Interviewer: How does a small helical protein grip a surface where greasy side chains lie among acidic ones? That is the problem posed by this site on a YbjN domain-containing protein from Bryobacterales, and the starting point is a 75-residue minibinder.

Target: MTPIETPTIAQIEELLAQNGYEVAELDGNVLRVKDVETSITFQAVLQGNVLYMTVNLTTVPAEAITADLMRLMLAHDNGISTSAFQLYDAGSGRTAVTLNNFCTLQNMGAEDQDDILSLAGYLMADLMEARDLLEAKLKG

Starting binder: MSSMSAREQAEKWLEEMNKLLEENEGKASKEVRAILRLLIRLFESILKNIDNGGGVIHKLRRLYEAFMKVIRRAR

This is the structural model for those sequences.
């Protein structure tokens, strides 16, 4: 029986580069990924066998992240079907708002490759709705 | 109940997505059109694995649903 090998960041980089993305390694386990057609950039982070994808939506003063906005980000019917909002302390009284999703990988076979590509697609689709939600609440 | 094979179902979704993109090309923003093309490209790539089994049709259904959400927001 062949032992299960953990996927590598290089394998993920190669897959994405073959599928229409410009990819740059930022760290040993972090990729900056740009879809050439949309110019949308996200990060792909490999931790063990879990691949995370994250896109930064905006960075705002912490007080702009109101209880009403947080409730909307958590609402089951907010139109964000596969991704999740996360808030990060950006320092100097500011908060970064990101959109995140992940998948688990086994051996980089066809199923894993499909999962990685699907994850990127879901993130891009959810990005449109997430931007609309934030603009309505932060501007209004 | 009449059923289609997974391949037939996936190919019908792909045909619909291409038709919708063409019909909305002049109405949708440049960014929206690019995202829609991205979703179709990913769908086509994954479709190559449809005969491998293992839930490929479910991944394709989710991509189709993602496309439909984006196309509806294009208006």
């Amino acid at each position: 029986m062949t032992p299960i090998e953990t996927p590598t960041i290089a394998q993920i980089e190669e897959l994405l580069a073959q599928n229409g993305y410009e990819v740059a390694e930022l760290d040993g386990n972090v990729l900056r990924v740009k879809d050439v057609e949309t110019s949308i950039t996200f990060q792909a982070v490999l931790q063990g066998n879990v691949l995370y994808m994250t896109v930064n939506l905006t960075t705002v003063p912490a007080e702009a992240i109101t209880a009403d906005l947080m409730r909307l980000m958590l609402a089951h019917d907010n139109g964000i079907s596969t991704s999740a909002f996360q808030l990060y302390d950006a320092g100097s009284g500011r908060t970064a708002v990101t959109l995140n999703n992940f998948c688990t990988l086994q051996n980089m076979g066809a199923e894993d490759q499909d999962d990685i590509l699907s994850l990127a697609g879901y993130l891009m689709a959810d990005l449109m709705e997430a931007r609309d939600l934030l603009e309505a609440k932060l501007k209004g | 109940m009449s059923s289609m094979s997974a391949r037939e179902q996936a190919e019908k979704w792909l045909e619909e997505m291409n038709k919708l993109l063409e019909e909305n090309e002049g109405k949708a923003s440049k960014e929206v059109r690019a995202i829609l093309r991205l979703l179709i490209r990913l769908f086509e790539s994954i479709l190559k694995n449809i005969d491998n089994g293992g839930g490929v049709i479910h991944k394709l259904r989710r991509l189709y649903e993602a496309f439909m959400k984006v196309i509806r927001r294009a208006r």

Designer: It has to cover the nonpolar patches without stranding charges away from water or a partner. Nothing here is measured: every structure and outcome comes from computational prediction.

Interviewer: What happens with Lys59→Met, in the binder's third helix?

Designer: That mutant is expected to be a weaker binder. Lysine forms a salt bridge with target Asp115 and a hydrogen bond to the backbone of Glu111. Methionine lies against the target's Asp114 and Asp115 but makes neither bond, so this acidic patch probably wants the charge.

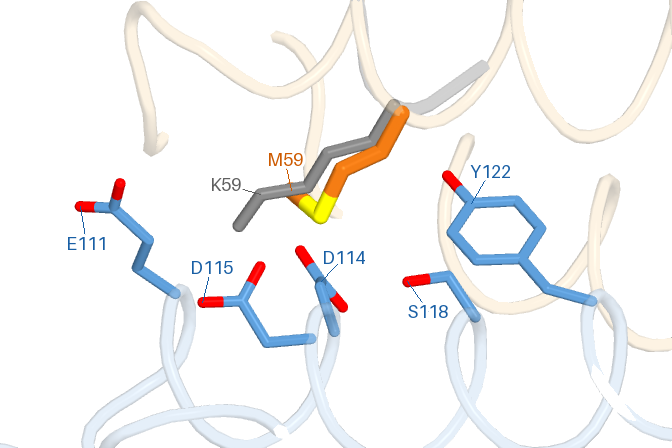
Lys59→Met near target Glu111, Asp114 and Asp115, with the old side chain gray, the new one orange and target residues blue. Dashes in these pictures mark polar contacts in a single prediction; the discussion ignores those that don't recur across predictions.

Interviewer: And Glu22→Lys, in the first helix?

Designer: The score is essentially unchanged. Neither side chain keeps in contact with the target, which likely explains why reversing the charge matters so little.

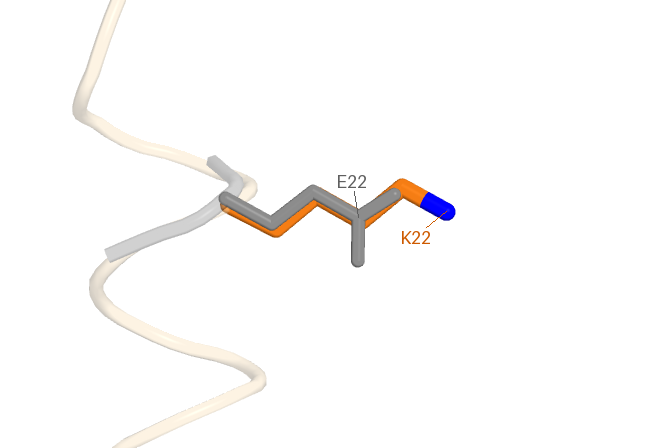
Glu22→Lys, with no target residue close enough to draw.

Interviewer: What about Arg73→Lys, late in the third helix?

Designer: It comes out about level. Lysine preserves the salt bridges to target Glu129 and Asp132 and adds contact with Met128. Either positive side chain seems to serve, and the starting design remains the current lead.

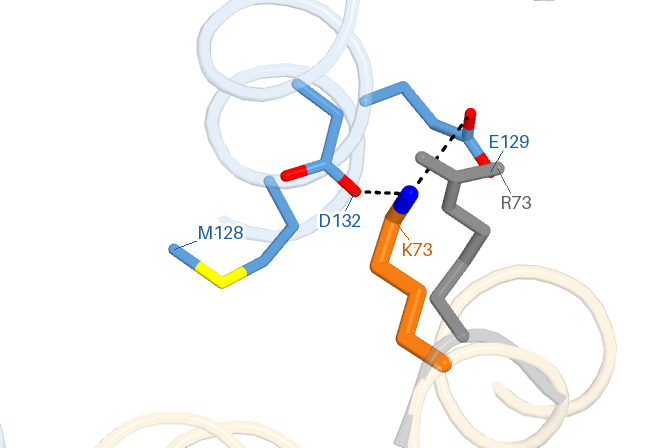
Arg73→Lys beside target Met128, Glu129 and Asp132.

Interviewer: How does Ala34→Met/Lys69→His fare?

Designer: By the score it is inferior. Methionine, in the second helix, touches the same target residues as alanine, Glu37 and Thr38. Histidine, in the third, loses lysine's hydrogen bond to target Ser81, and binder Arg37 loses its salt bridge to target Glu37. Either substitution could be responsible.

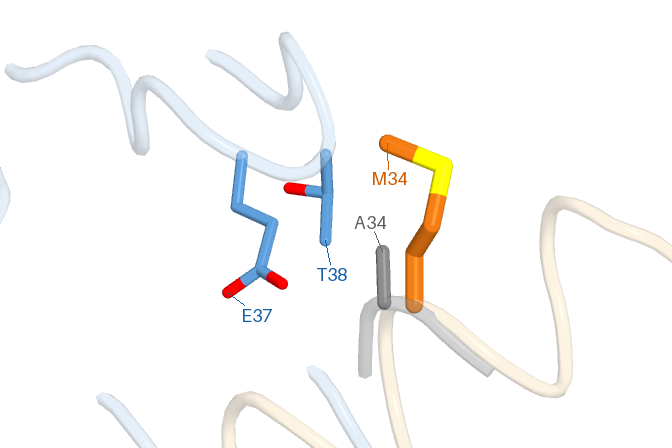
Ala34→Met beside target Glu37 and Thr38.

Interviewer: And Leu38→Phe, in the second helix?

Designer: A weaker binder is expected. Leucine rests on target Met124, and phenylalanine reaches Gly121 as well. Extra nonpolar contact does not help here, and the contacts alone don't say why.

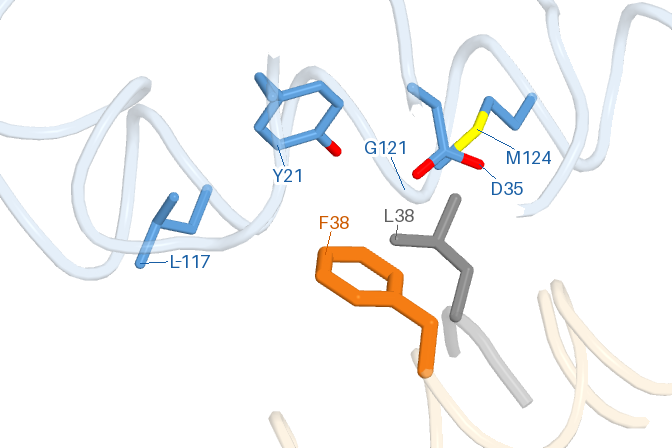
Leu38→Phe among target Tyr21, Asp35, Gly121 and Met124.

Interviewer: What of its neighbors, with Arg37→Asn/Leu39→Thr?

Designer: This mutant is far inferior by the score. In the current lead, arginine pairs with target Glu37 and leucine covers Gly121. The mutant cannot be placed reliably on the target, so there are no new contacts to read. Lost charge, lost nonpolar bulk and poorer helix formation are all possible causes.

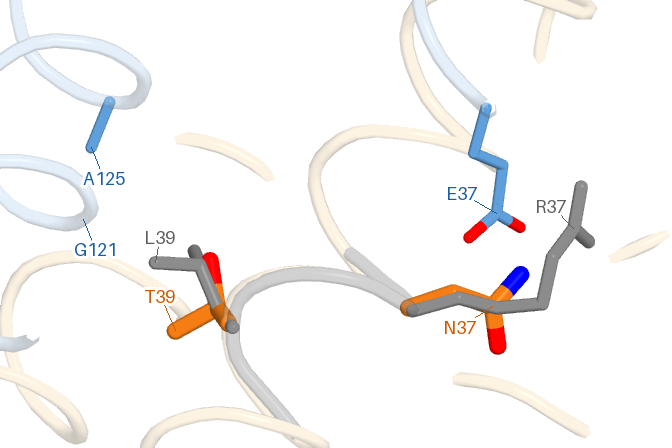
Arg37→Asn/Leu39→Thr with target Glu37, Gly121 and Ala125.

Interviewer: Further along that helix, what does Asn49→Arg do?

Designer: It is expected to be a stronger binder and becomes the current lead. Asparagine's hydrogen bond to target Asp114 gives way to a salt bridge, and the longer side chain also lies against Ala110. Charge pairing plausibly drives the gain, although other contacts shift and binder Arg37 loses its salt bridge.

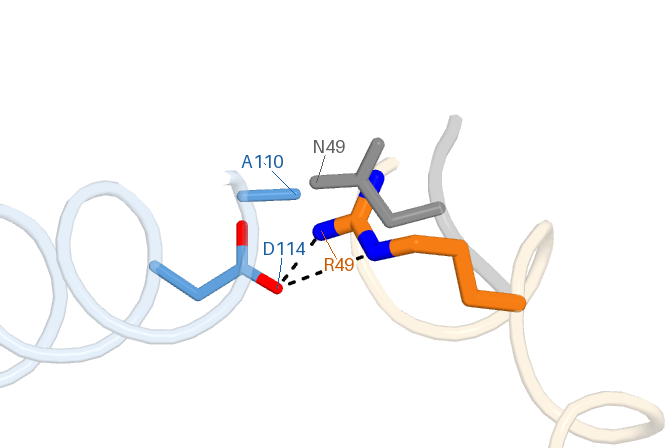
Asn49→Arg beside target Ala110 and Asp114.

Interviewer: With Arg49 in place, what about Ala66→Val in the third helix?

Designer: That is superior by the score, so valine is carried forward too. Both residues sit against target Tyr122, and valine's two extra methyl groups probably fill the space better. Binder Val32 and Ile35 also gain contacts with target Met128 and Ala125, respectively, while binder Leu39 leaves Gly121.

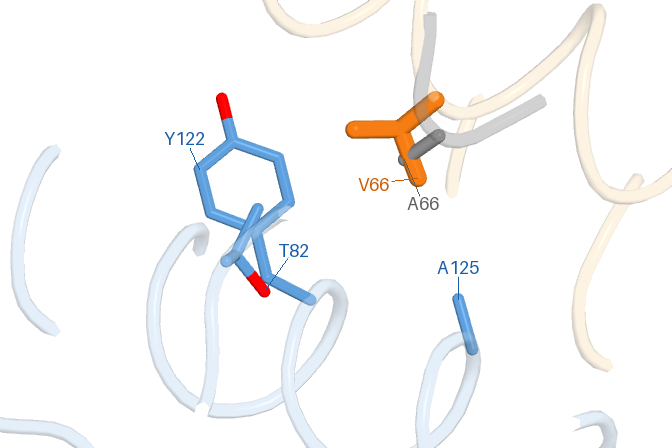
Ala66→Val near target Thr82, Tyr122 and Ala125.

Interviewer: And Val66→Ile?

Designer: The prediction is a weaker binder than the current lead. Isoleucine still meets target Tyr122, so no lost partner explains it. My inference is that the space accommodates valine but little more.

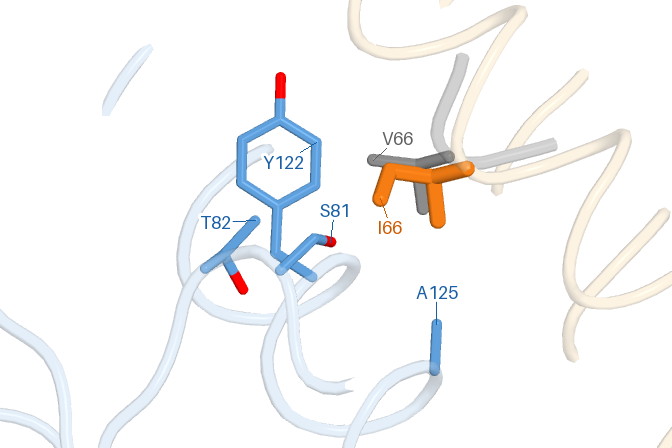
Val66→Ile near target Ser81, Thr82, Tyr122 and Ala125.

Interviewer: What about Glu31→Asp/Val66→Ile?

Designer: That pair is expected to be a much weaker binder. Glutamate, in the second helix, lies across target Thr38, Ile40 and Met128 and forms a salt bridge with Arg131. Aspartate, one carbon shorter, loses the bridge and only grazes Thr38 and Met128. Isoleucine stays on target Tyr122. Since it costs less on its own, the shortened acid probably adds to the damage.

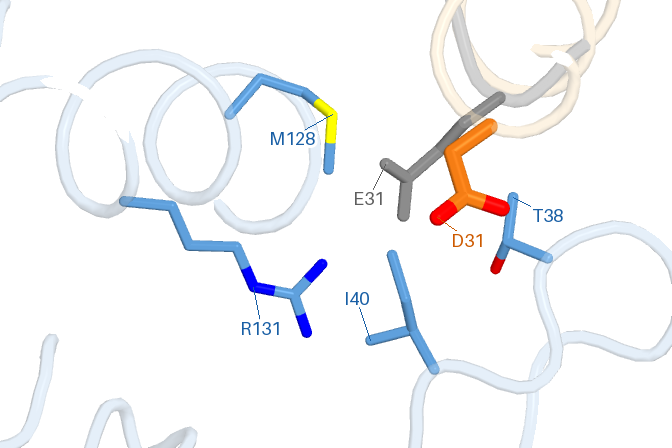
Glu31→Asp with target Thr38, Ile40, Met128 and Arg131.

Interviewer: How does Leu63→Ile compare, in the third helix?

Designer: The score hardly moves, and leucine stays. Both isomers lean on target Tyr122, suggesting that this position tolerates different branching.

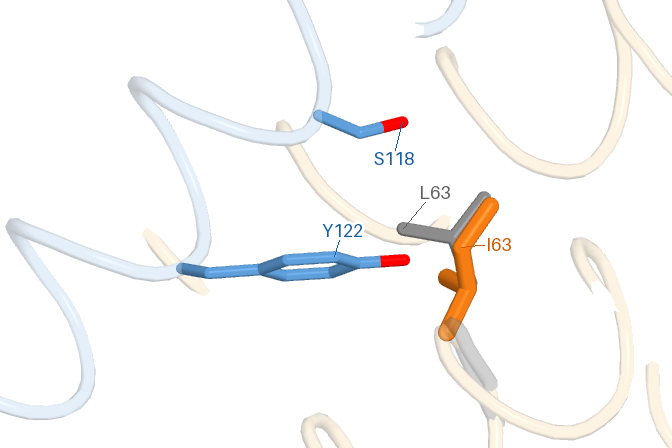
Leu63→Ile beside target Ser118 and Tyr122.

Interviewer: And Glu31→Tyr?

Designer: It is inferior by the score. Tyrosine keeps the contacts with target Thr38, Ile40 and Met128 and hydrogen-bonds to the backbone of Met124, but the salt bridge to Arg131 is gone. Taken with aspartate, this suggests that the position needs both reach and negative charge.

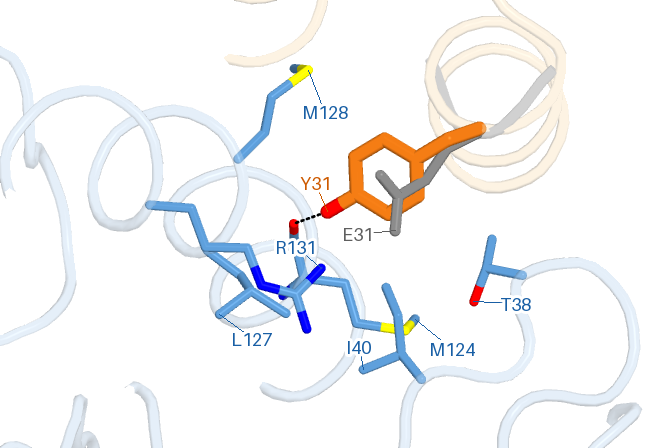
Glu31→Tyr among target Thr38, Ile40, Met124, Met128 and Arg131.

Interviewer: What does Leu38→Lys do?

Designer: It is expected to be a stronger binder and takes over as the current lead. By this stage leucine makes only glancing contact with the target. Lysine lays its carbon chain against target Tyr21 and Met124 and forms a salt bridge with Asp35. A polar tip may be what both leucine and phenylalanine lack.

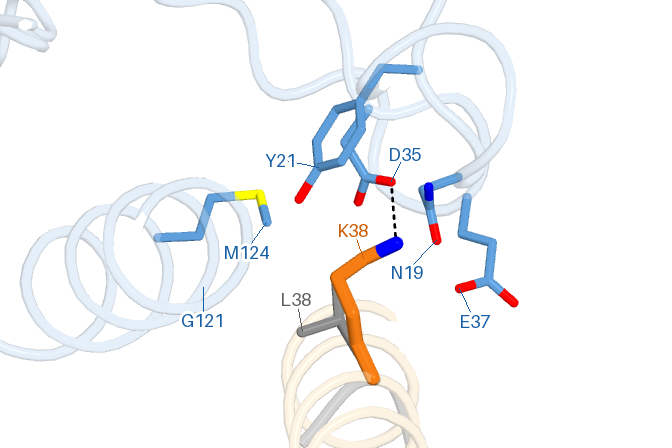
Leu38→Lys among target Tyr21, Asp35 and Met124.

Interviewer: What happens with Glu31→Ala/Arg49→Leu?

Designer: By the score it is far inferior, and no dependable bound arrangement emerges. The substitutions remove the charges that pair with target Arg131 and Asp114, at opposite ends of the binder's second helix. Losing both anchors is a plausible cause, but their shares can't be separated.

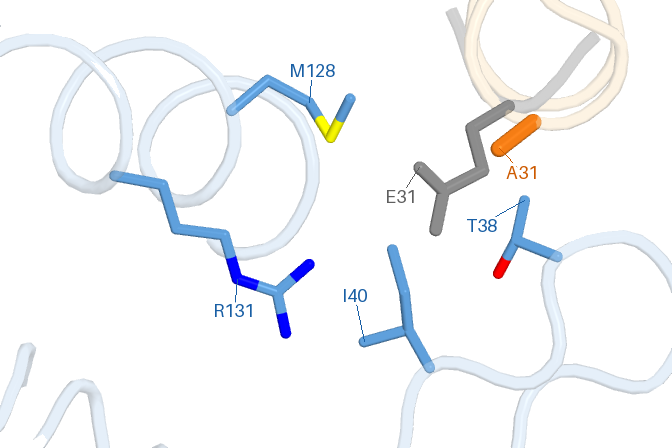
Glu31→Ala with target Thr38, Ile40, Met128 and Arg131.

Interviewer: And Leu39→Tyr/Val66→Leu?

Designer: A much weaker binder is expected. Leu39 in the current lead touches target Gly121 and Tyr122; tyrosine hydrogen-bonds to the Gly121 backbone but gives up Tyr122. The new Leu66 still meets that ring, while binder Val32, Ile35 and Lys59 each lose a contact. Two larger side chains may crowd the interface, though neither can be blamed individually.

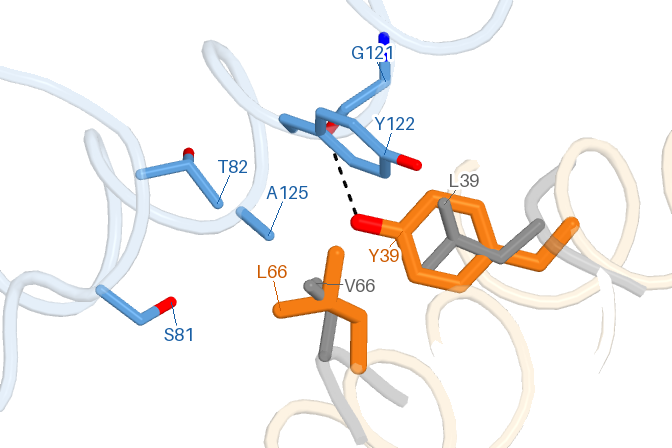
Leu39→Tyr/Val66→Leu near target Gly121, Tyr122 and Ala125.

Interviewer: What about Leu42→His, in the second helix?

Designer: It roughly ties with the current lead, which is kept. Histidine retains leucine's contacts with target Leu117 and Ser118, and adds hydrogen bonds to Ser118 and the backbone of Asp114. Those bonds may only repay the cost of taking a polar ring out of water.

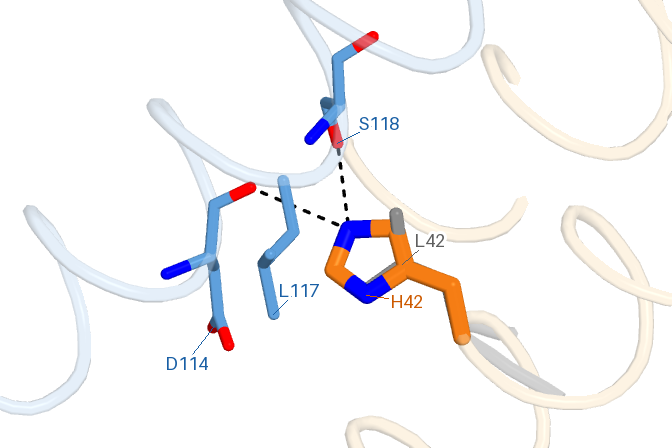
Leu42→His beside target Asp114, Leu117 and Ser118.

Interviewer: And Lys38→Tyr/Ser45→Arg, both in that helix?

Designer: This mutant is superior by the score, and both substitutions are kept. Tyrosine gives up the salt bridge to target Asp35, but fits against Tyr21, Gly121 and Met124 and hydrogen-bonds to Tyr21 and the backbone of Leu117. That agrees with a preference for a polar tip. Serine has no lasting contact, whereas arginine pairs with target Asp114, hydrogen-bonds to Gln113 and lies along Leu117. Either substitution, or both, could supply the gain.

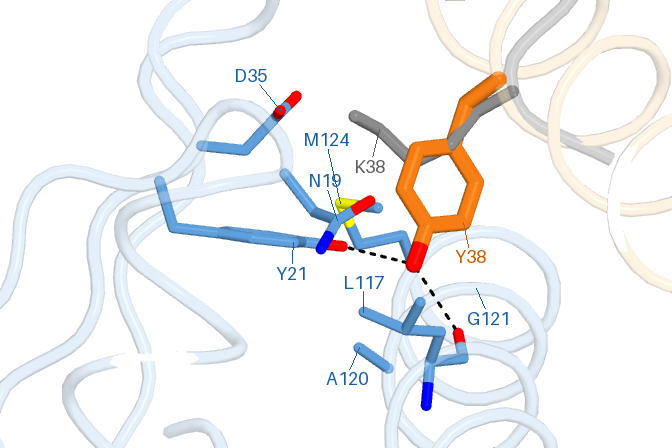
Lys38→Tyr among target Tyr21, Leu117, Gly121 and Met124.

Interviewer: Which design is best overall?

Designer: That last mutant, which differs from the start by Leu38→Tyr/Ser45→Arg/Asn49→Arg/Ala66→Val. It is expected to be a far stronger binder than the starting design, and its interface is modelled with confidence.

Final binder: MSSMSAREQAEKWLEEMNKLLEENEGKASKEVRAILRYLIRLFERILKRIDNGGGVIHKLRRLYEVFMKVIRRAR

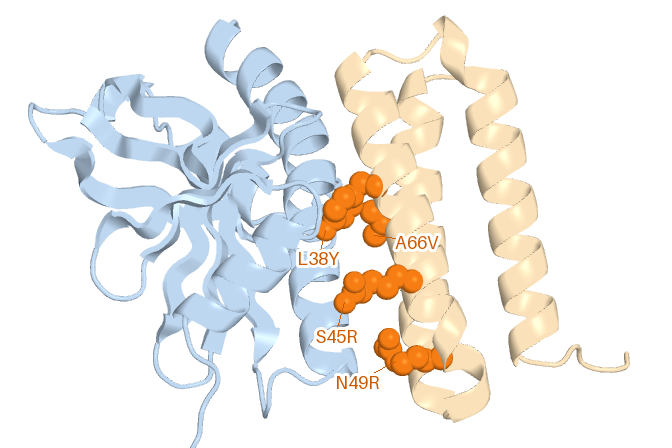
The final complex, with the target pale blue, the binder pale orange and the side chains that differ from the start as orange spheres.

Interviewer: So what does this target want from a binder?

Designer: The predictions favor a closely fitted nonpolar center surrounded by matched charges. In the center, binder Val32 and Ile35 cover the target's Met124 and Met128 patch, Leu42 meets Leu117, and Val70 meets Ala125. Target Tyr122 takes leucine or isoleucine at binder position 63, with valine preferred at 66. Position 38 appears to suit a long side chain with a polar tip, either lysine or, alongside Arg45, tyrosine.

Around the edge, the models favor positive residues facing the target's acids: Arg49 and possibly Arg45 at Asp114, Lys59 at Asp115, Lys69 near Ser81 and Asp126, and arginine or lysine at 73 for Glu129 and Asp132. Binder Glu31 supplies the opposite charge for target Arg131. The predictions argue against neutralizing the charges at 31, 49 and 59, shortening Glu31, placing phenylalanine at 38 or going larger than valine at 66.